A nanobody against an HTH MerR-type domain protein

The starting design is a 124-residue nanobody that sits across helices and loops of its target, an HTH MerR-type domain-containing protein. Every structure and every change in binding described here is computed, not measured.

The target sequence: MTNKEDSYKFKKVISIGIVSELTGLSQRQIRYYEERKLIFPDRSNGIRKYSFADVEQLMEIADKREEGVPTREIRQEMTKELREKMLKGQMNAHFRFRP

The starting nanobody: EVQLVESGGGLVQPGGSLRLSCAASGFKYTDYSMGWFRQAPGQEREFVALIIMSGRLADYSDSAKGRFTISRDNAKNTVYLQMNSLKPEDTGVYFCAAVRRMGVYGIDKFVVYWGQGTQVTVSS

The predicted pose of the binder on its target:
């Protein structure tokens, strides 16, 4: 299994109708999550295109919404997780070369 | 044991047609959306087509639209890809894929099963 075989998950290739069927979310809910900056479809041709990774992320968002988490908190947690991964990467590289 | 077995690949001249089949076993086929992906040597695997469980909706890559048709026969647990007006750029290994939302809660990602692939060669 190579990283090339997993790269397909990140290509923006499927339409909102298929995303709706795969997630069980209405198209309105999916557009709302974009408005809340929780997902970022490709809109370059005037049509929203999503990746399979976007579908996985939408499932996680929907789970948290079902638990009652506001979209603002979901967005804050996503941003925090990104910052933590960046800090870990820098700290790990720093320790390897400068301890 | 999950199996996806592709067939129907081969050598064809430009402008020709091929019909790929993928027979599925080892899982409840009607719970899965089915798709086709392809990979040429030195290239990333790319999306070709996807059809939802009911067969009512399908999506295609830009390169496949108007030339390829995905369909499914739920009685035979089989998904098809009809490829018309083939071009040398369509050359590659074509993989069948199964995609399912595993449940309402507690499922972190889709489960994707892959076939071993069938070679399609479009030679001028």

Numbering runs sequentially along each chain and follows no antibody scheme. The nanobody's framework lays Phe37 and Trp114 against target Tyr8, and Phe47 against target Val13, Ile14 and Phe52, while its Glu44 and Arg45 form salt bridges with target Lys11 and Glu5. In CDR2, Asp59 hydrogen-bonds to target Ser15, and Ile52 and Leu57 rest on target Glu21 and Ile18. In CDR3, Arg101 reaches target Thr23 and Met59, and Phe110 meets target Leu22 and Val55. Each design is compared with the template, the best design so far, beginning with this one.

1. How does predicted affinity change with F110V? It falls sharply. The binder's Phe110 lies against target Leu22 and Val55, and with valine no reliable pose emerges. This template seems to depend on the larger hydrophobic side chain.

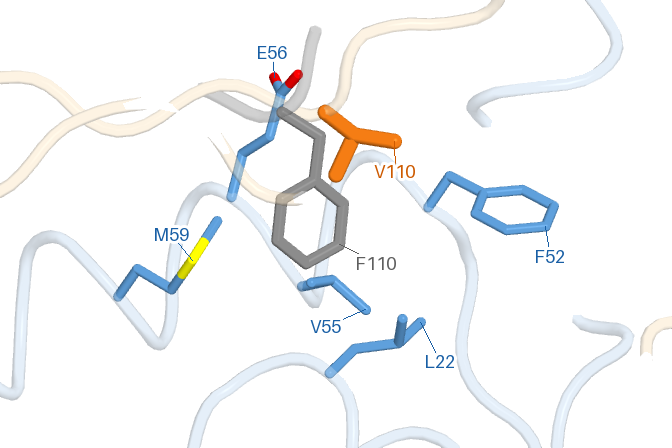
F110V beside target Leu22, Phe52 and Val55, with the old side chain gray, the new one orange and target residues blue. These views use one predicted model apiece and draw its polar contacts as dashes; some don't hold up in repeat predictions, and the text doesn't count them.

2. Would we regret ordering I52R? Probably, as predicted binding gets much worse. Arginine might seem a natural partner for target Glu21, which the binder's Ile52 touches, but the design has no convincing placement. A long, charged side chain may fit poorly here.

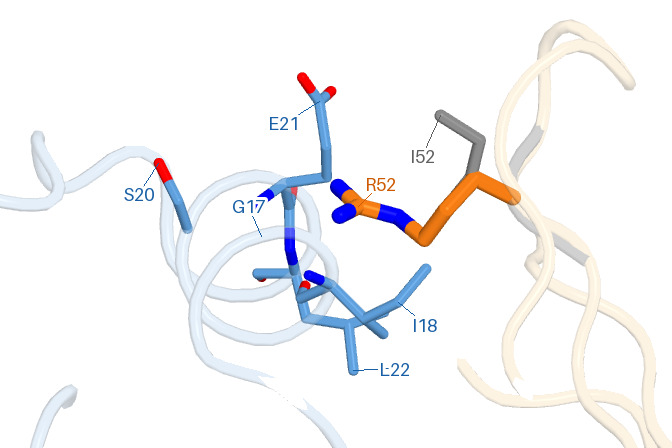
I52R laid onto the template's pose, near target Ile18, Glu21 and Leu22.

3. Is binding impaired by S33T/L50G/Y105R? Yes, it is predicted to be. The binder's Ser33 only grazes target Leu22, its Leu50 target Ile18, Leu22 and Phe52, and its Tyr105 target Asp63. With no dependable new pose, we cannot assign blame among the swaps.

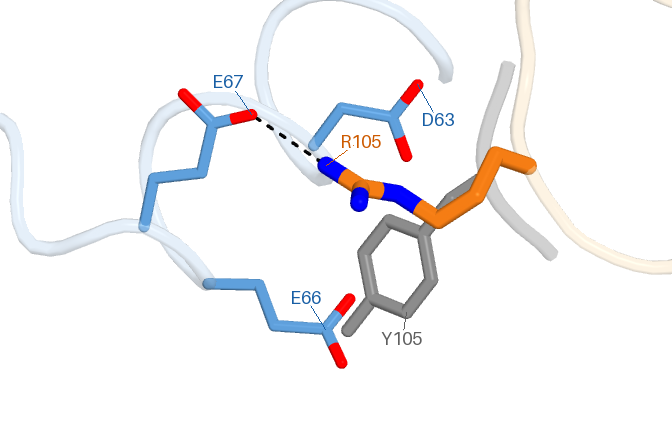
Y105R with target Asp63, Glu66 and Glu67.

4. Is G55V/R101A/K109T worth pursuing? Not for binding, which is predicted to stay about level, so the template stays. The nanobody adopts a different pose, with its Val55 against target Phe40. Its Ala101 brushes target Leu82 in place of arginine's contacts with Thr23 and Met59, and its position 109 loses a faint touch on target Glu56. Similar outcomes can hide different interfaces.

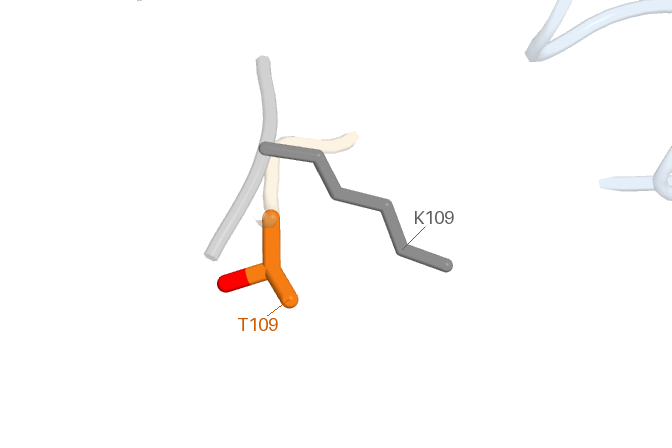
K109T with the old binder laid onto the new pose and no target residue near enough to draw.

5. Is binding worse or better with F110G? Worse, by prediction. Glycine leaves no side chain to cover target Leu22 and Val55, and no clear pose is found. Lost packing and a looser CDR3 are both plausible causes.

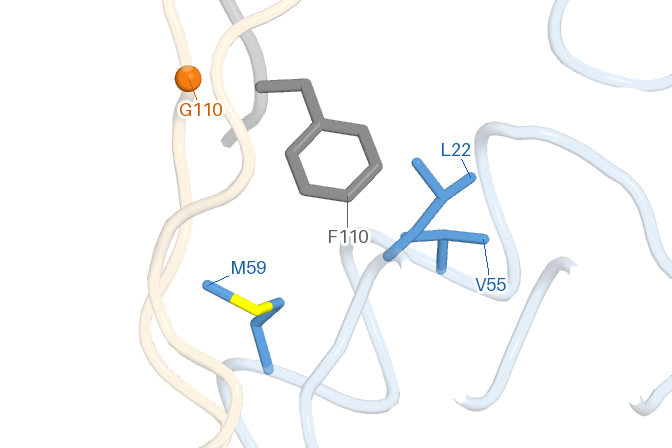
F110G laid onto the template's pose, beside target Leu22, Val55 and Met59.

6. Does I52L/I107S/K109R make a weaker binder? Yes, it is expected to. In the template, Ile52 meets target Glu21, Ile107 has no lasting contact, and Lys109 skims target Glu56. The new design cannot be placed reliably, so the cause remains open.

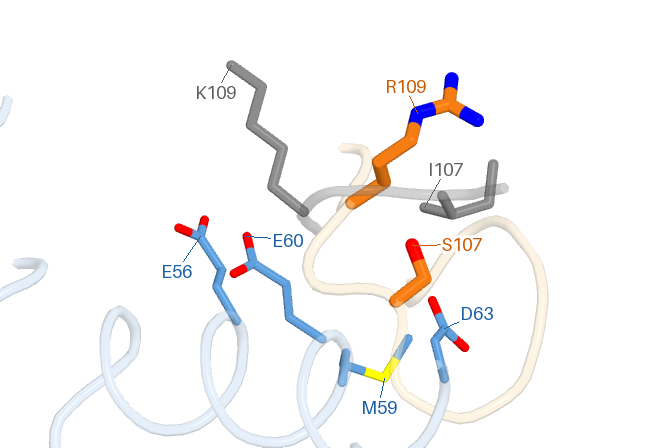
K109R and I107S laid onto the template's pose, near target Glu56, Met59, Glu60 and Asp63.

7. What happens to predicted affinity with V112I? It rises greatly, and this design becomes the template. The binder's Val112 hardly reaches target Tyr8, whereas isoleucine, one carbon larger, settles against it. That packing may steady the end of CDR3, and the gain comes even though binder Asp108 now lies near the similarly charged target Asp63.

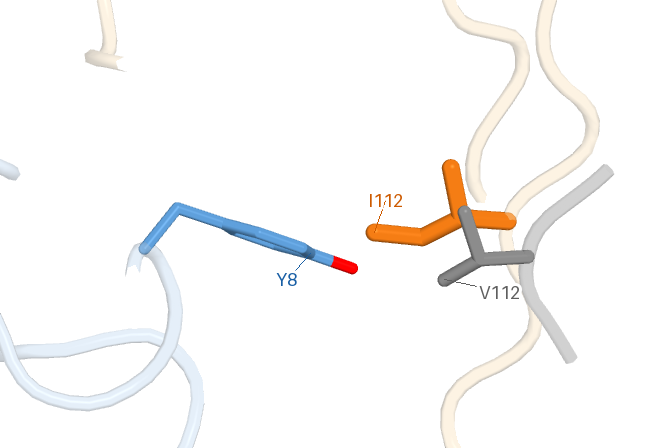
V112I beside target Tyr8.

8. Would we regret ordering F110V on this template? Not really, since predicted binding is about unchanged. Phenylalanine here spans target Leu22, Phe52, Val55, Glu56 and Met59. Valine keeps Val55 and Glu56 and adds a backbone hydrogen bond to the latter, while binder Phe47 loses target Phe52. The same swap is costly in design 1, so Ile112 appears to make the ring dispensable. The template keeps Phe110.

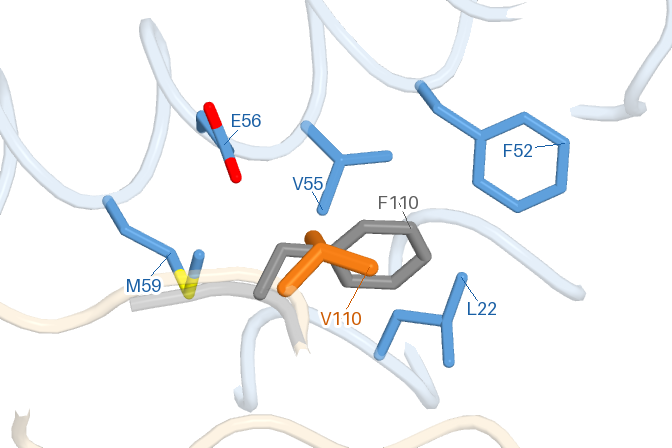
F110V among target Leu22, Phe52, Val55, Glu56 and Met59.

9. Does D108T/F110Y/I112A impair binding? Yes, modelled binding suffers. The binder's Tyr110 hydrogen-bonds to target Glu56 and meets Lys9, but leaves Leu22, Val55 and Met59. Binder Ala112 loses target Tyr8, and binder Thr108 and Arg101 no longer lean on target Met59. Together, these losses probably outweigh the new bond and the removal of a like-charge pair.

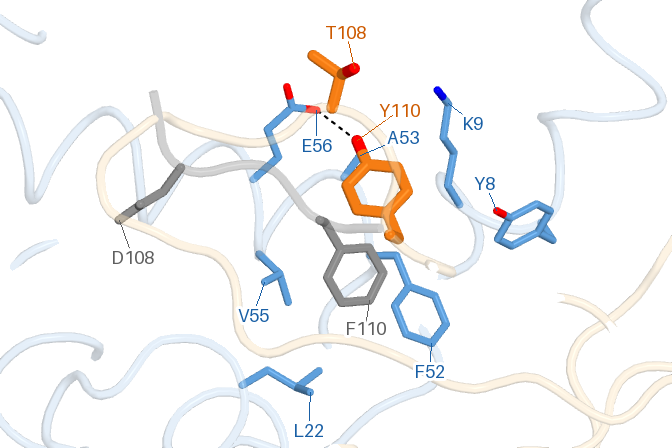
F110Y and D108T with target Tyr8, Lys9, Phe52 and Glu56.

10. Is L57W worth taking further? No, it is predicted to bind worse. The binder's Leu57 covers target Gly17 and Ile18, while tryptophan keeps only Ile18. Binder Ile52 and Met53 gain contacts with target Ile18 and Glu21, but the bulky ring may be a poorer match for this helix surface.

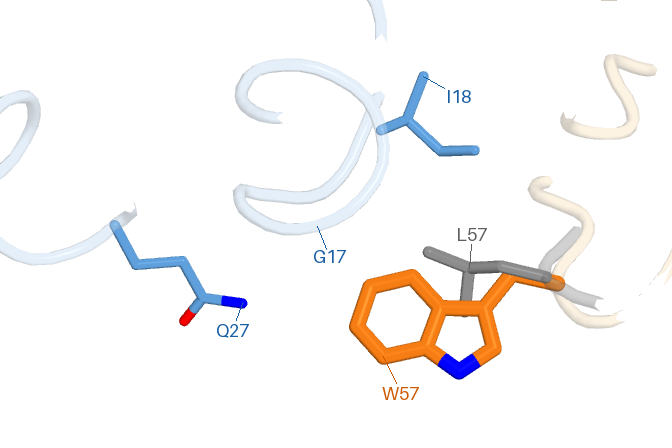
L57W with target Gly17, Ile18 and Gln27.

11. Does A58G leave binding worse or better? Worse, as computed. Binder position 58 only brushes target Ile18 either way, so the contacts do not explain it. Glycine's flexibility might unsettle CDR2.

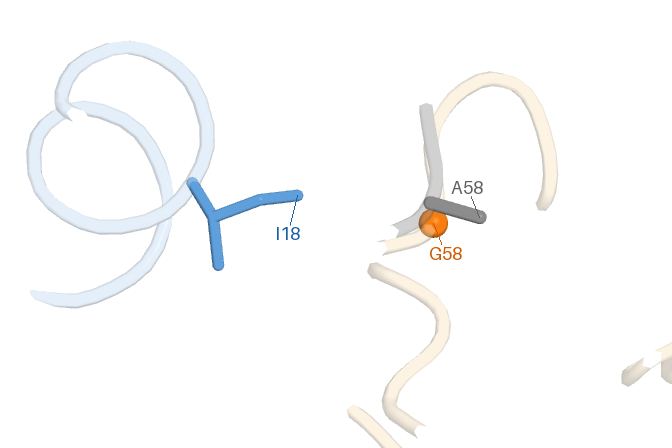
A58G beside target Ile18.

12. Does R101Q weaken the binder? Yes, predicted binding is far weaker. The binder's Arg101 hydrogen-bonds to the backbone of target Thr23 and lies along Thr23 and Met59. With glutamine no trustworthy pose appears, suggesting that this shorter polar side chain cannot stand in for arginine on this template.

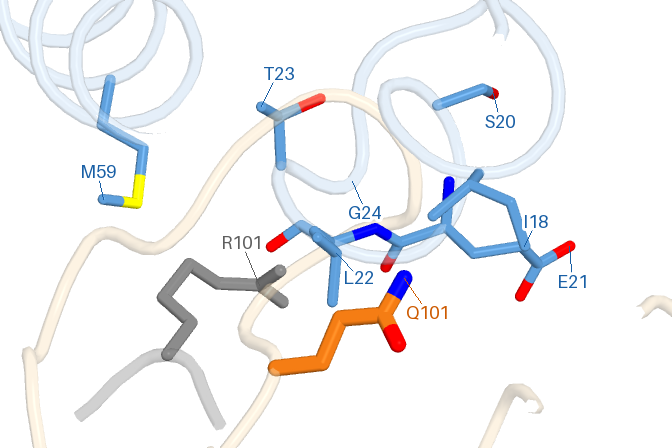
R101Q laid onto the template's pose, near target Leu22, Thr23 and Met59.

13. How does predicted affinity respond to G103Y/D108P/F110V? It rises, and all three swaps enter the template. The binder's Tyr103 touches and hydrogen-bonds to target Asp63, where glycine has no steady contact. Its Pro108 rests on target Met59 and Glu60 and removes a negative charge near Asp63. Its Val110 again bonds through the backbone to target Glu56, while its Leu50 gains target Phe52 and its Arg101 loses the bond to target Thr23. Since F110V alone is neutral in design 8, the gain presumably needs one or both of the other swaps.

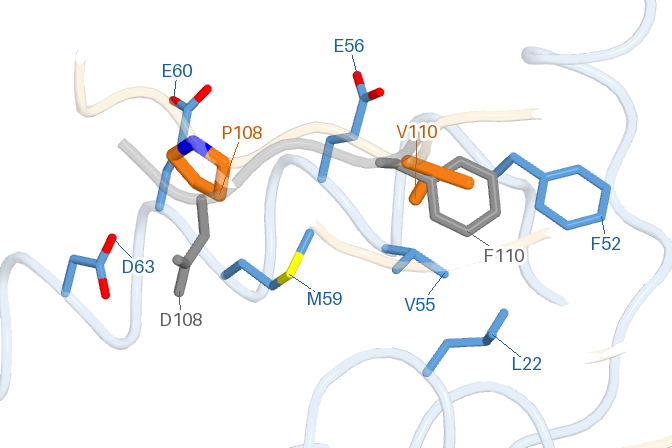
F110V and D108P with target Val55, Glu56, Met59, Glu60 and Asp63.

14. Is L50F an order we would regret? Probably, because predicted binding gets worse. The binder's Leu50 meets target Phe52, and phenylalanine adds Ile18 and Leu22, but binder Phe47 loses target Ile14. The larger ring may win its contacts by disturbing a neighbor's.

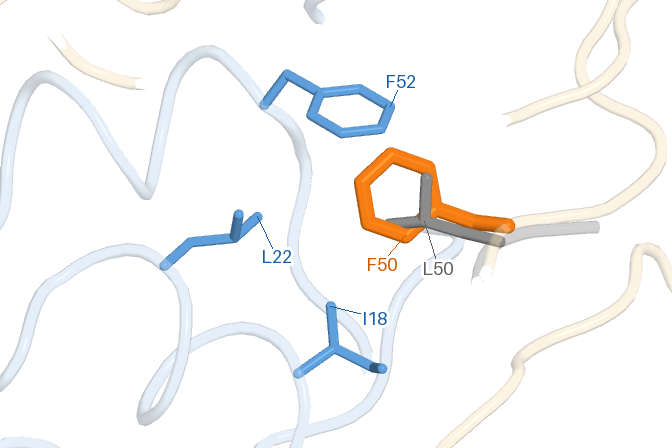
L50F among target Ile18, Leu22 and Phe52.

15. Is binding impaired by R101A? Not at all: it is predicted to improve, and this design becomes the template. Arginine here bonds to the backbone of target Leu22 and touches Thr23 and Met59, of which alanine keeps only Met59. Meanwhile binder Tyr103 gains target Met59, and binder Val110 gains target Phe52. A small side chain may let the remodelled CDR3 sit closer, though designs 4 and 12 warn against assuming that shortening it helps on other templates.

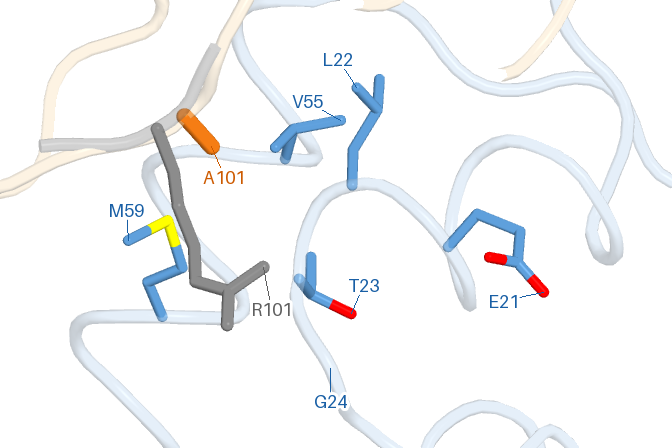
R101A beside target Leu22, Thr23 and Met59.

16. Is M53P/L57G/I112V worth pursuing? Not for predicted binding, which hardly moves. The binder's Pro53 sits more fully on target Glu21 than methionine does, its Gly57 gives up target Gly17 and most of the contact with Ile18, and its Val112 still reaches target Tyr8. Gains and losses may cancel, or each may be small.

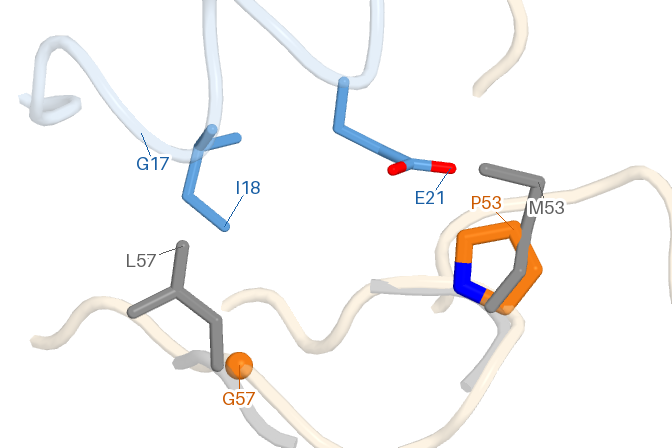
L57G and M53P with target Gly17, Ile18 and Glu21.

17. Is binding worse or better with M53P alone? Neither, according to the prediction. Proline again firms up a faint contact with target Glu21, while binder Lys65 comes near target Lys49, another positive charge. The template stays as it is.

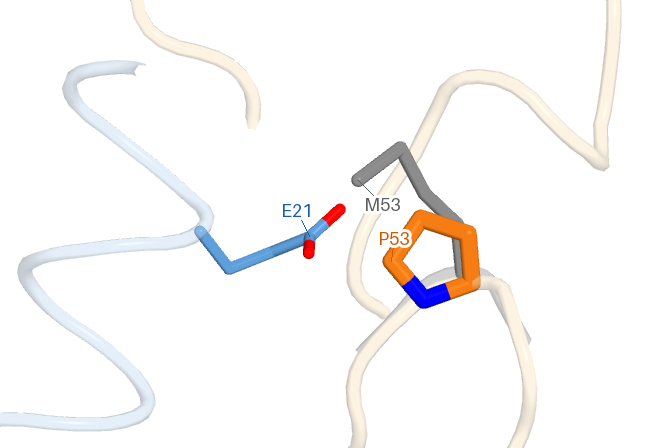
M53P beside target Glu21.

18. Does L50G/L57D/D59E make a weaker binder? Yes, it is predicted to be much weaker, and no credible pose is found. The swaps remove the leucines covering target Phe52, Gly17 and Ile18, and lengthen the acid that hydrogen-bonds to target Ser15. Lost hydrophobic cover and altered bond geometry could both contribute.

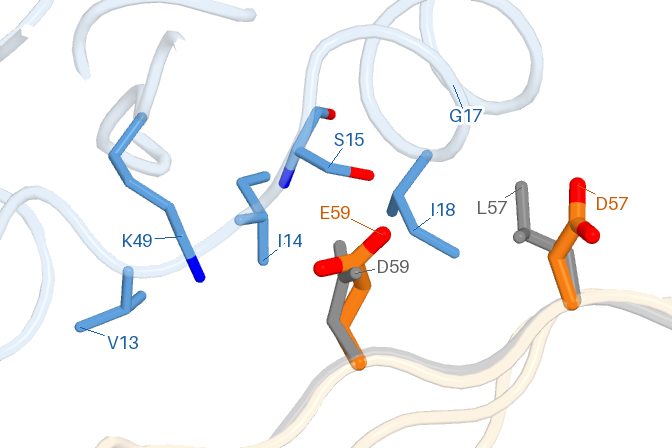
D59E and L57D laid onto the template's pose, near target Ile14, Ser15, Gly17 and Ile18.

19. What does I112V do to predicted affinity? It holds about steady, and the template keeps Ile112. Both side chains now lie against target Tyr8. The extra carbon that matters in design 7 seems less important once the rest of CDR3 has changed.

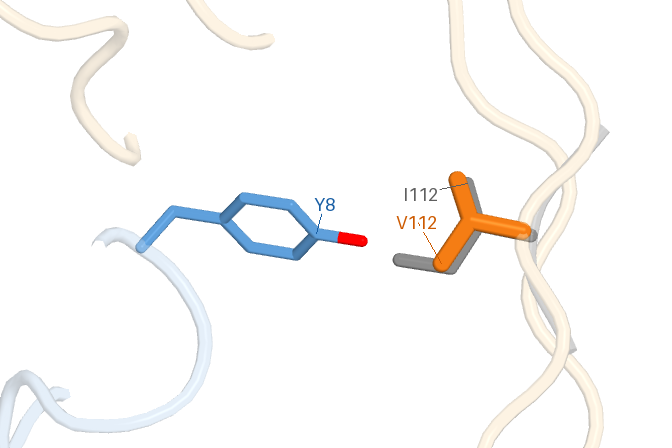
I112V beside target Tyr8.

The best overall is design 15, which carries R101A/G103Y/D108P/F110V/V112I. Its interface is modelled with confidence, and it is predicted to bind far better than the start.

Its sequence: EVQLVESGGGLVQPGGSLRLSCAASGFKYTDYSMGWFRQAPGQEREFVALIIMSGRLADYSDSAKGRFTISRDNAKNTVYLQMNSLKPEDTGVYFCAAVRAMYVYGIPKVVIYWGQGTQVTVSS

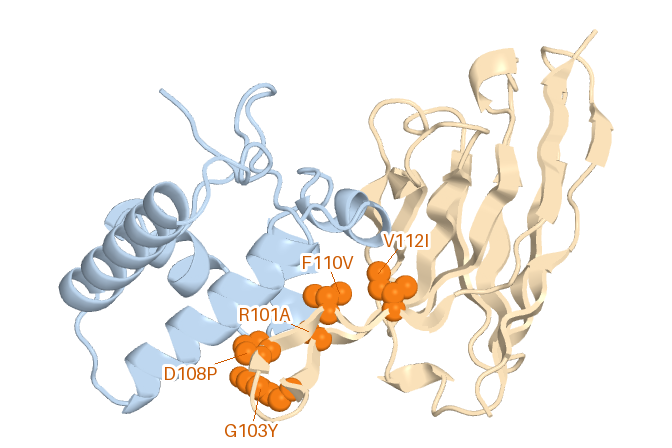
The whole final complex, with the target pale blue, the binder pale orange and the side chains that differ from the start as orange spheres.

What, then, does this target want? The predictions favor hydrophobic cover for target Tyr8, Val13, Ile14 and Phe52, supplied by the binder's aromatic Phe37, Phe47 and Trp114 and a branched side chain at 112. Isoleucine is the safer choice there, although valine serves in the final CDR3. In CDR2, they favor keeping medium-sized aliphatic residues at 50, 52 and 57 against target Phe52, Glu21 and Ile18, along with Ala58 and the Asp59 that bonds to target Ser15.

Along the target helix from Val55 to Asp63, the favored CDR3 contacts are uncharged: a small Ala101, a hydrogen-bonding Tyr103, and compact Pro108 and Val110. The predictions discourage bigger rings at binder positions 50 and 57, arginine at 52, glutamine at 101, and glycine at 58 or 110. They also favor judging positions 101, 110 and 112 together with the rest of the loop, since the same swap can fare very differently from one template to another.